# Design review: a nanobody against minor capsid protein

The target is minor capsid protein.

Target sequence: MNILDIFGDHTITAWQTVQTAYGPKKGPERLIQGCMVVEENKLVRDSNGAEIVSTAQAAIPPEAKQDLEPGTMVRLPSGRETTVISVESVEPLSLPLPSFVRLNLA

Starting nanobody, numbered sequentially rather than by an antibody scheme: EVQLVESGGGLVQPGGSLRLSCAASGGISSDYILGWFRQAPGKEREFVAAIKWSTGSTAYADSVKGRFTISADNSKNTAYLQMNSLKPEDTAVYYCAKIGALDPDDWGQGTLVTVSS

Modelled complex:
Amino acid sequence: MNILDIFGDHTITAWQTVQTAYGPKKGPERLIQGCMVVEENKLVRDSNGAEIVSTAQAAIPPEAKQDLEPGTMVRLPSGRETTVISVESVEPLSLPLPSFVRLNLA
Amino acid sequence: EVQLVESGGGLVQPGGSLRLSCAASGGISSDYILGWFRQAPGKEREFVAAIKWSTGSTAYADSVKGRFTISADNSKNTAYLQMNSLKPEDTAVYYCAKIGALDPDDWGQGTLVTVSS
Repeated sequence: MNILDIFGDHTITAWQTVQTAYGPKKGPERLIQGCMVVEENKLVRDSNGAEIVSTAQAAIPPEAKQDLEPGTMVRLPSGRETTVISVESVEPLSLPLPSFVRLNLA
Repeated sequence: EVQLVESGGGLVQPGGSLRLSCAASGGISSDYILGWFRQAPGKEREFVAAIKWSTGSTAYADSVKGRFTISADNSKNTAYLQMNSLKPEDTAVYYCAKIGALDPDDWGQGTLVTVSS
């Protein structure tokens, strides 16, 4: 049983900021369906190992993890725009769940 | 932070029924999932059932489908696990947990269910 198939009723939008000769520019948007988004504060570690407060977390299908990296822009179902702090591949050994990807968002 | 208190465990004969309760308090969000897990002696903790608070959607482990029912009473911030047709292999400590982004991050202390003749 894939519990994300049952509870993953959220869609998020992701895009990269691209540096150009005319300054930063918004890259193409990508919709990621089948997500479970929780907006709550959690202490996480960023890509440098520093502790930072994440204000939202998203469980996403593993096939959607391509091109998701720290700094990626994300729009939540609430409409709030934020950025990826870190990307975790989660192996829920104590749960009958498949592996999934968790985004920790600013 | 969410505080979770389980109740309703006890000794029951095979074929019997019990209802477990999980009362939640503290920093409760309308979007979280409340789950039941169990741990039998010498075994790892396993998923039993979960309910998404905002939608009422439910999920069950295959071993309990058709026998266990999870429900919620939003007015009491309480989830229930109705356990019917109990078998000796259902004997375990049952834990309630708040499941964040598919990762249980707040747990109750557990309630023992013993199914024995």

All structures and binding outcomes here are computational predictions, not measurements.

## Round 1: L102G

In summary, L102G moves predicted binding upward. Leu102, in the binder's CDR3, lies against a hydrophobic patch formed by the target's Ile3, Leu4, Met36, Ala59 and Phe100. Glycine only grazes this patch, but its neighbours gain contacts: binder Ile99 reaches target Ile3, and binder Asp103 reaches target Phe100. Removing the side chain may let the loop settle better, outweighing small losses in CDR1 and CDR2. This variant becomes the parent.

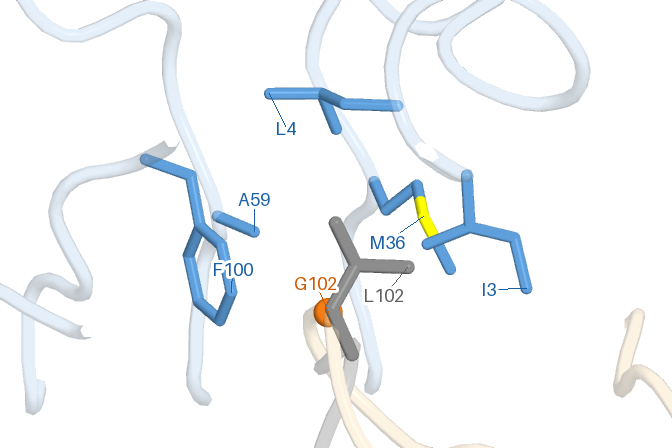
L102G with the old side chain in gray, the new residue in orange, and target Ile3, Leu4, Met36, Ala59 and Phe100 in blue. In every panel, a dashed line is a polar contact in that particular model; only those that persist from model to model count as bonds in the text.

## Round 2: I33L, T58N, G100R

Our model estimates that I33L, T58N and G100R together diminish binding. In CDR1, Leu33 keeps the contact with target Phe7 and adds Ile3 and Met36. In CDR2, Asn58 stays peripheral. In CDR3, Arg100 meets target Val38 and forms a salt bridge with Glu40. These gains coincide with binder Ala101 losing its backbone hydrogen bond to target Arg102, which may indicate a displaced loop. The parent stays.

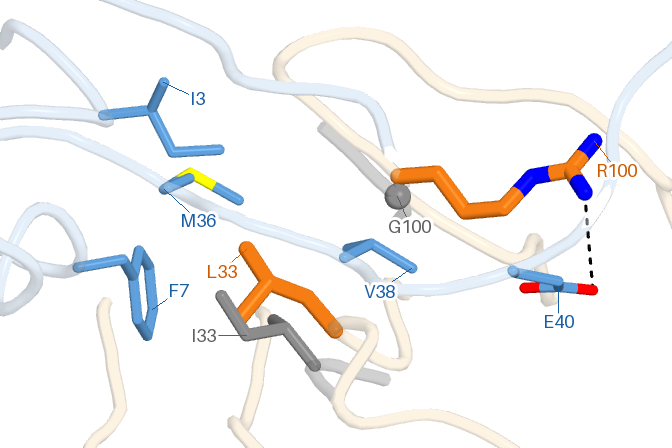
I33L and G100R with target Ile3, Phe7, Met36, Val38 and Glu40.

## Round 3: I99M, G100N, A101R

With I99M, G100N and A101R, all in CDR3, the predicted grip on the target tightens. Met99 keeps isoleucine's contact with target Ile3 and extends to Leu97, while Asn100 makes as little contact as glycine did. Ala101 rested against target Gln57 and Ala58. Arg101 instead lies along Val38, forms a salt bridge with Glu40 and hydrogen bonds to Gln57, retaining the backbone bond to target Arg102.

Arginine's long stem and charged tip plausibly suit this mixed surface, though the mutations share the credit. All three are carried into the new parent.

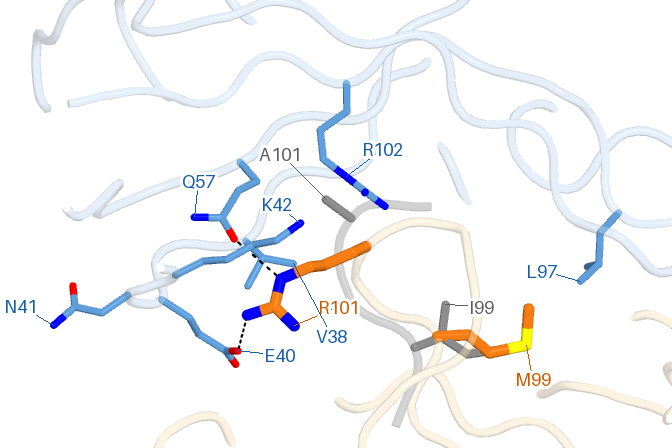
A101R and I99M with target Val38, Glu40, Gln57, Leu97 and Arg102.

## Round 4: G102L

The G102L variant is predicted to bind the target worse. Leucine regains its original hydrophobic contacts, but binder Met99 leaves target Ile3 and Leu97, and binder Arg101 loses its backbone bond to target Arg102. As in round 1, filling this space appears to cost the neighbouring residues their fit. Gly102 stays.

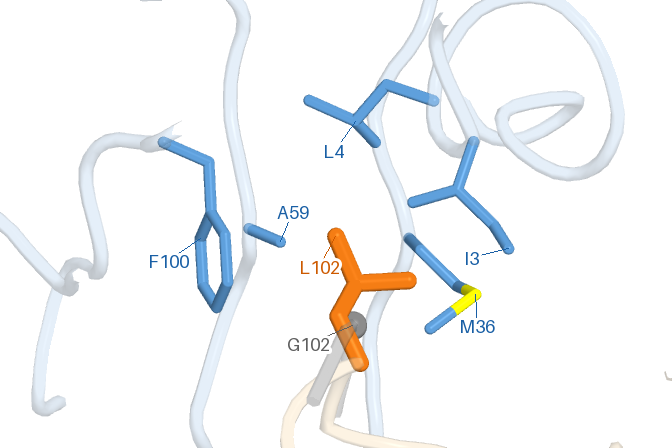
G102L with target Ile3, Leu4, Met36, Ala59 and Phe100.

## Round 5: S57A, M99I, R101P

Against the parent, the S57A, M99I, R101P variant loses heavily on predicted affinity. Ala57 in CDR2 touches target Phe7 just as serine does, and Ile99 keeps target Ile3 but falls short of Leu97. Pro101 sits against the target surface around Met36 and Gln57, but gives up arginine's salt bridge and hydrogen bonds. That loss is a likely contributor, although it is not isolated. None of these mutations is kept.

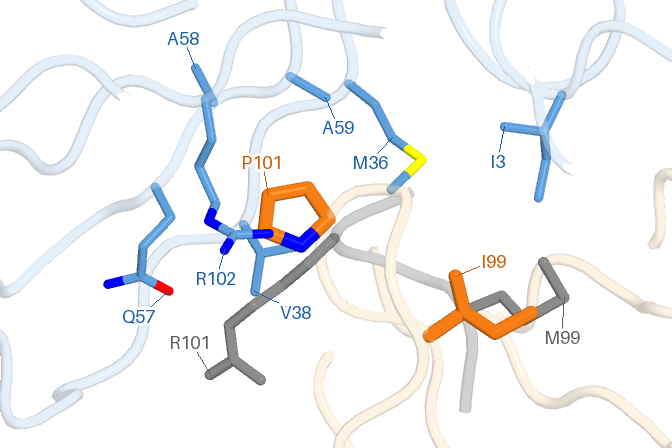
R101P and M99I with target Ile3, Met36, Val38, Gln57, Ala59 and Arg102.

## Round 6: S29K, A50I, I51V

In summary, S29K, A50I and I51V send predicted binding downward. Lys29 in CDR1 and Val51 in CDR2 lose their predecessors' faint contacts with target Glu40 and Phe7, respectively. Ile50 retains alanine's contact with Phe7 and adds target Ile3, while binder Ala59 comes away from Phe7. The branched side chain may crowd the binder face around this aromatic ring. The parent is unchanged.

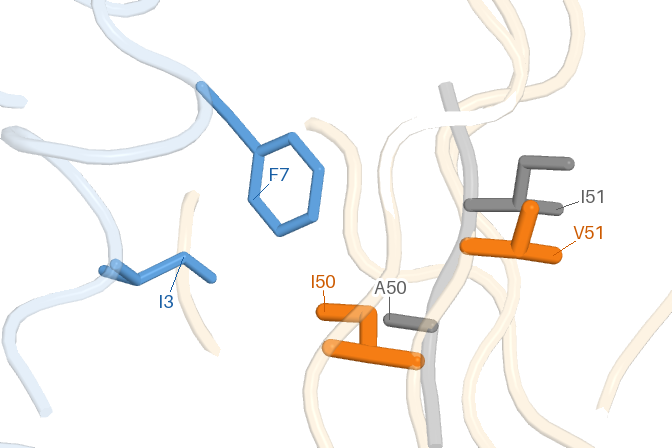
A50I and I51V with target Ile3 and Phe7.

## Round 7: S57L, R101M, G102L

Our model estimates that S57L, R101M and G102L greatly diminish binding. Leu57 still touches target Phe7. Met101 spreads over the target from Met36 to Ala59 but lacks arginine's polar bonds, and binder Lys98 also loses its salt bridge to target Glu40. Leu102 returns to the hydrophobic patch, and binder Met99 again leaves target Ile3. The deeper drop than with G102L alone suggests that extra packing cannot replace the bridges to Glu40. The variant is dropped.

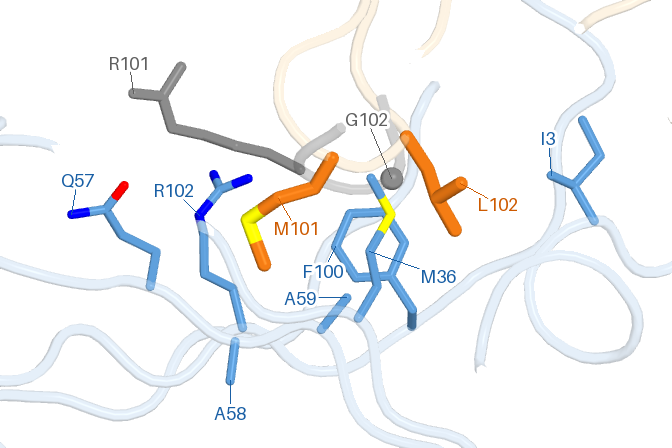
R101M and G102L with target Ile3, Met36, Gln57, Ala59, Phe100 and Arg102.

## Round 8: S29P, R101P, P104N

With S29P, R101P and P104N, the predicted grip loosens sharply. Pro29 leans on target Glu40, while Pro101 keeps the backbone bond but forfeits the side-chain bonds to Glu40 and Gln57. At CDR3 position 104, a light touch on target Leu97 becomes a light touch on Arg102.

Binder Asp103 leaves target Val90, Phe100 and Arg102, pairing with Lys42 close to the like-charged Glu40. CDR3 appears to have shifted into a poorer arrangement, and the parent stays.

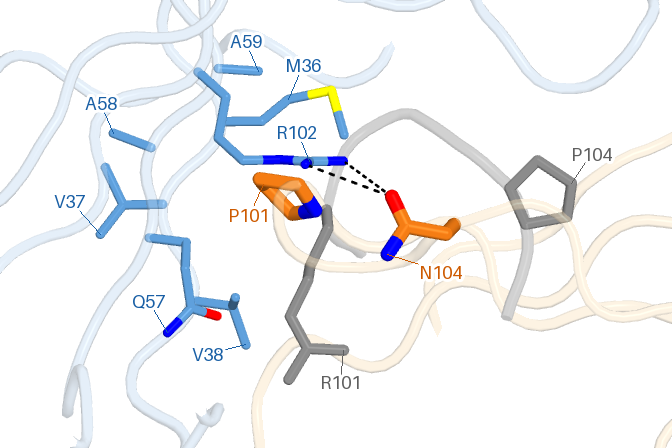
R101P and P104N with target Met36, Val38, Gln57, Ala59 and Arg102.

## Round 9: I51F, T55W, P104E

The I51F, T55W, P104E variant is predicted to bind far worse. In the parent, these positions only brush target Phe7, Asp9 and Leu97, respectively. The model cannot place the variant reliably, so there are no new contacts to interpret. Aromatic bulk in CDR2 or the loss of proline's constraint on CDR3 could be responsible. Nothing is carried forward.

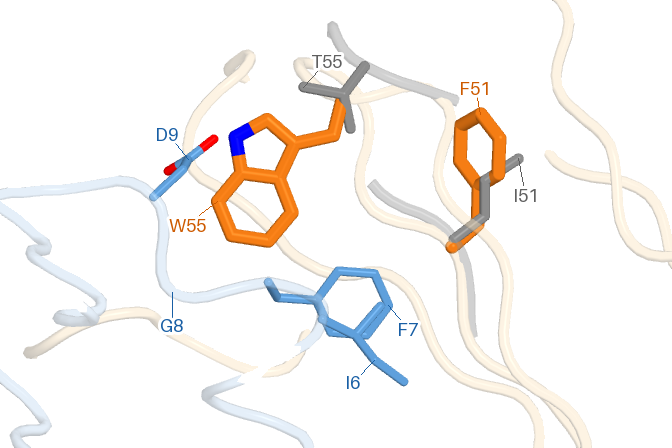
T55W and I51F, overlaid on the parent's pose, with target Ile6, Phe7, Gly8 and Asp9.

## Round 10: K52M, G102V, D103Q

Against the parent, the K52M, G102V, D103Q variant loses badly on predicted affinity. Its placement is too uncertain to read contacts from. In the parent, Lys52 in CDR2 forms a salt bridge with target Asp9, and Asp103 forms one with target Arg102. Neutralizing both, while putting a branched side chain at binder position 102, could plausibly undo the interface. The parent stands.

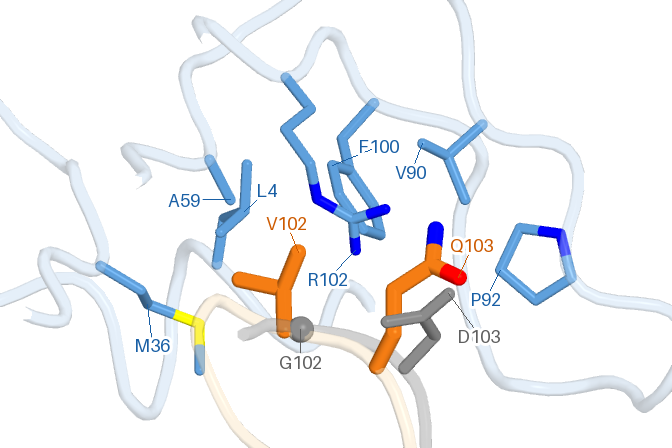
D103Q and G102V, overlaid on the parent's pose, with target Met36, Ala59, Val90, Phe100 and Arg102.

## Round 11: G102F

In summary, G102F moves predicted binding downward. Phenylalanine covers the patch that leucine occupied and also reaches target Phe7. However, binder Arg101 loses its backbone bond to target Arg102, Asp103 leaves target Phe100, and framework Phe37 leaves target Leu97. An aromatic ring thus seems to disturb the surrounding fit much as leucine does. Glycine is retained.

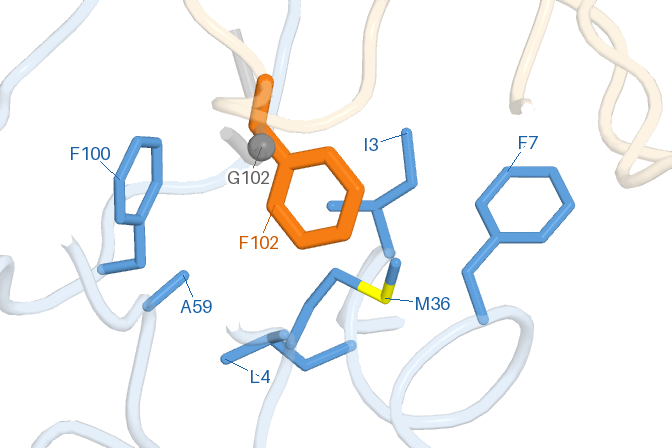
G102F with target Ile3, Leu4, Phe7, Met36, Ala59 and Phe100.

## Round 12: D103F

Our model estimates that D103F alone greatly diminishes binding. Phenylalanine keeps aspartate's contacts with target Val90 and Phe100 and adds Pro92, but cannot form the salt bridge to Arg102. Binder Arg101 loses its backbone bond to that same arginine. Despite the hydrophobic surroundings, the charge pair appears more valuable than additional packing. Asp103 stays.

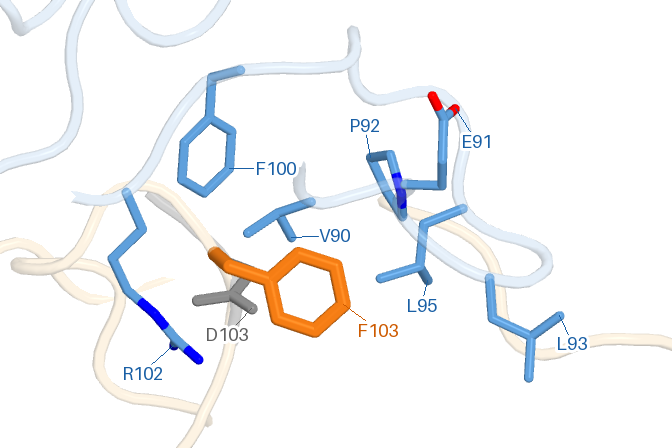
D103F with target Val90, Pro92, Leu95, Phe100 and Arg102.

## Round 13: S29K, I51M, K98E

With S29K, I51M and K98E, the predicted grip loosens. Met51, like isoleucine, only skims target Phe7. In CDR3, Glu98 replaces a salt bridge to target Glu40 with a like-charge encounter. Lys29 now pairs with Glu40, which it does not do in round 6, but apparently cannot compensate. Charge reversal is the likeliest cause, though it is not tested alone. The variant is set aside.

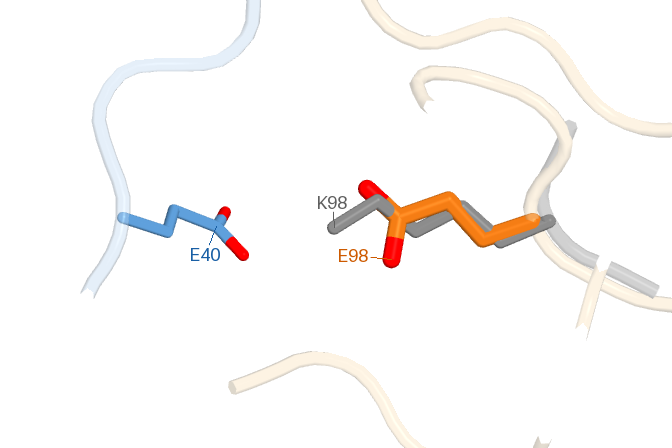
K98E with target Glu40.

## Round 14: S57P

The S57P variant is predicted to bind the target about as well as the parent. Proline rests against target Phe7 as serine does, and no other contact changes. This suggests that the serine hydroxyl contributes little and that this part of CDR2 tolerates a constrained backbone. With no clear gain, Ser57 stays.

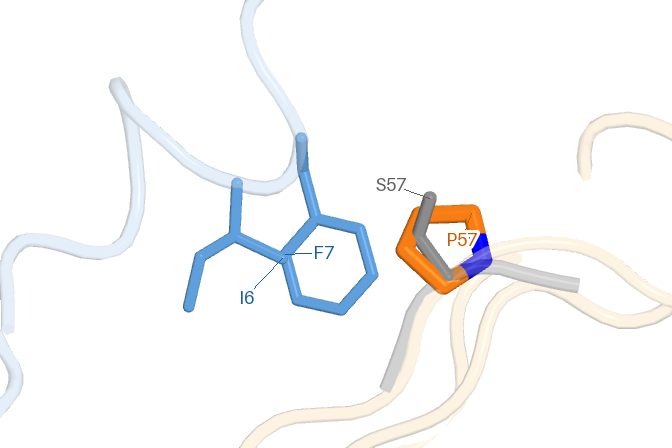
S57P with target Ile6 and Phe7.

## Round 15: S57N, D103I, P104E

Against the parent, the S57N, D103I, P104E variant loses by a wide margin on predicted affinity. Asn57 has only a weak hold on target Phe7. Ile103 abandons target Val90, Phe100 and Arg102 for the loop residues Leu95 and Leu97, and Glu104 makes no lasting contact. Binder Phe37 and Met99 both leave Leu97. The result fits a need for Asp103, although the other mutations may contribute. The parent is retained.

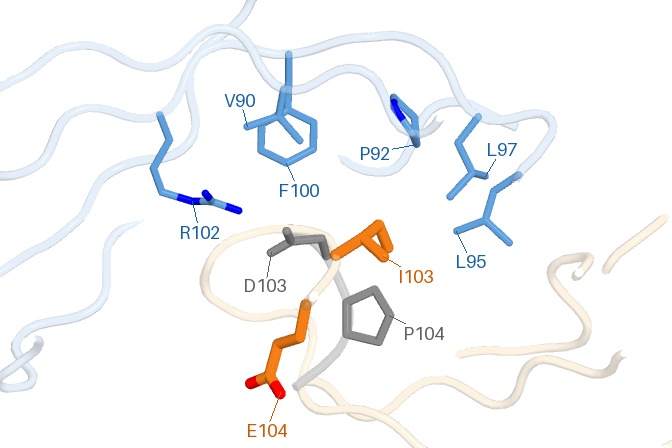
D103I and P104E with target Val90, Leu95, Leu97, Phe100 and Arg102.

## Round 16: S29Y, A50R, R101L

In summary, S29Y, A50R and R101L send predicted binding steeply downward. No dependable binding mode emerges, so any explanation rests on the parent's contacts. Tyr29 adds bulk near target Glu40, Arg50 puts a long charged side chain where alanine meets target Phe7, and Leu101 cannot make arginine's bonds to Glu40 and Gln57. None is adopted.

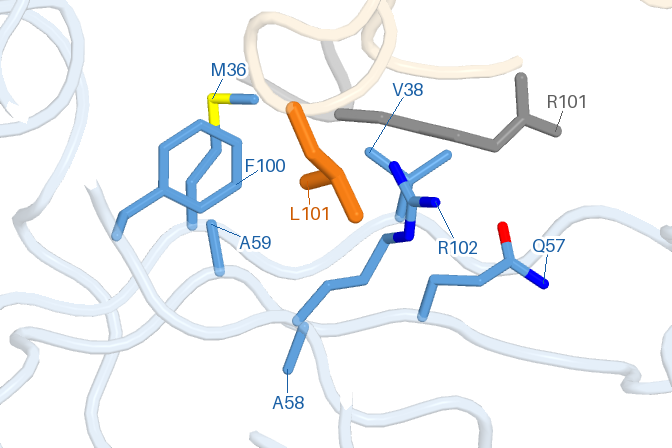
R101L with target Met36, Val38, Gln57, Ala59, Phe100 and Arg102.

## Round 17: P104M

Our model estimates that P104M alone greatly diminishes binding. Proline only brushes target Leu97, and methionine makes similarly faint contact with Leu95 and Leu97, while binder Asp103 loses target Val90. These small changes do not explain so large a drop. Proline may instead matter by holding CDR3 in shape, which would fit the results with asparagine and glutamate here. Pro104 stays.

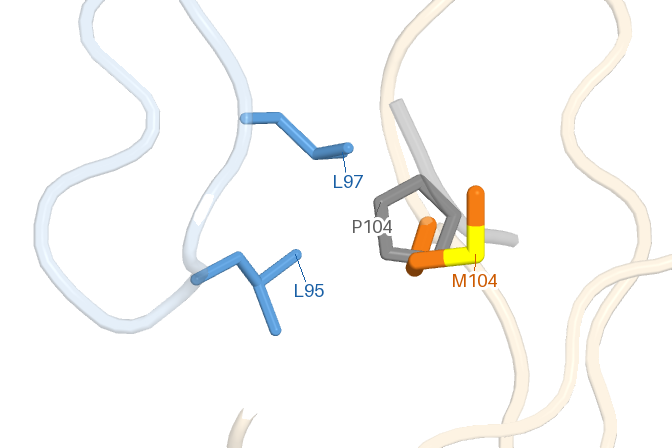
P104M with target Leu95 and Leu97.

## The final design and what the target favors

The best design is the round 3 variant, carrying I99M, G100N, A101R and L102G. It is predicted to bind far better than the starting nanobody, with moderate confidence in the modelled interface.

Final sequence: EVQLVESGGGLVQPGGSLRLSCAASGGISSDYILGWFRQAPGKEREFVAAIKWSTGSTAYADSVKGRFTISADNSKNTAYLQMNSLKPEDTAVYYCAKMNRGDPDDWGQGTLVTVSS

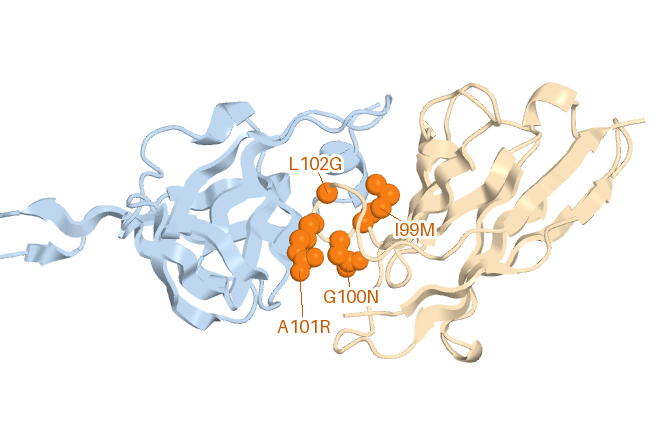
The final complex, with the target in pale blue, the binder in pale orange and side chains that differ from the start as orange spheres.

The predictions favor hydrophobic cover for the target's helical Ile3 and Phe7 and its loop residue Leu97. Binder Ile33, Ala50, Lys52, Ser57 and Ala59 surround Phe7, with proline tolerated at 57. Met99 spans Ile3 and Leu97, and framework Phe37 and Phe47 also meet Leu97.

They also favor complementary charges: binder Lys52 for target Asp9, Lys98 and Arg101 for Glu40, and Asp103 for Arg102. Of these, only Asp103 is tested by a single mutation, though every variant that replaces Arg101 fares far worse.

Within CDR3, the clearest predicted preferences are glycine at 102, aspartate at 103 and proline at 104. The changes to avoid are bulk at 102, hydrophobic replacements at 101 or 103, an acidic residue at 98 and loss of Pro104. On this target, extra packing often comes with lower predicted affinity when it disturbs the neighbouring contacts of CDR3.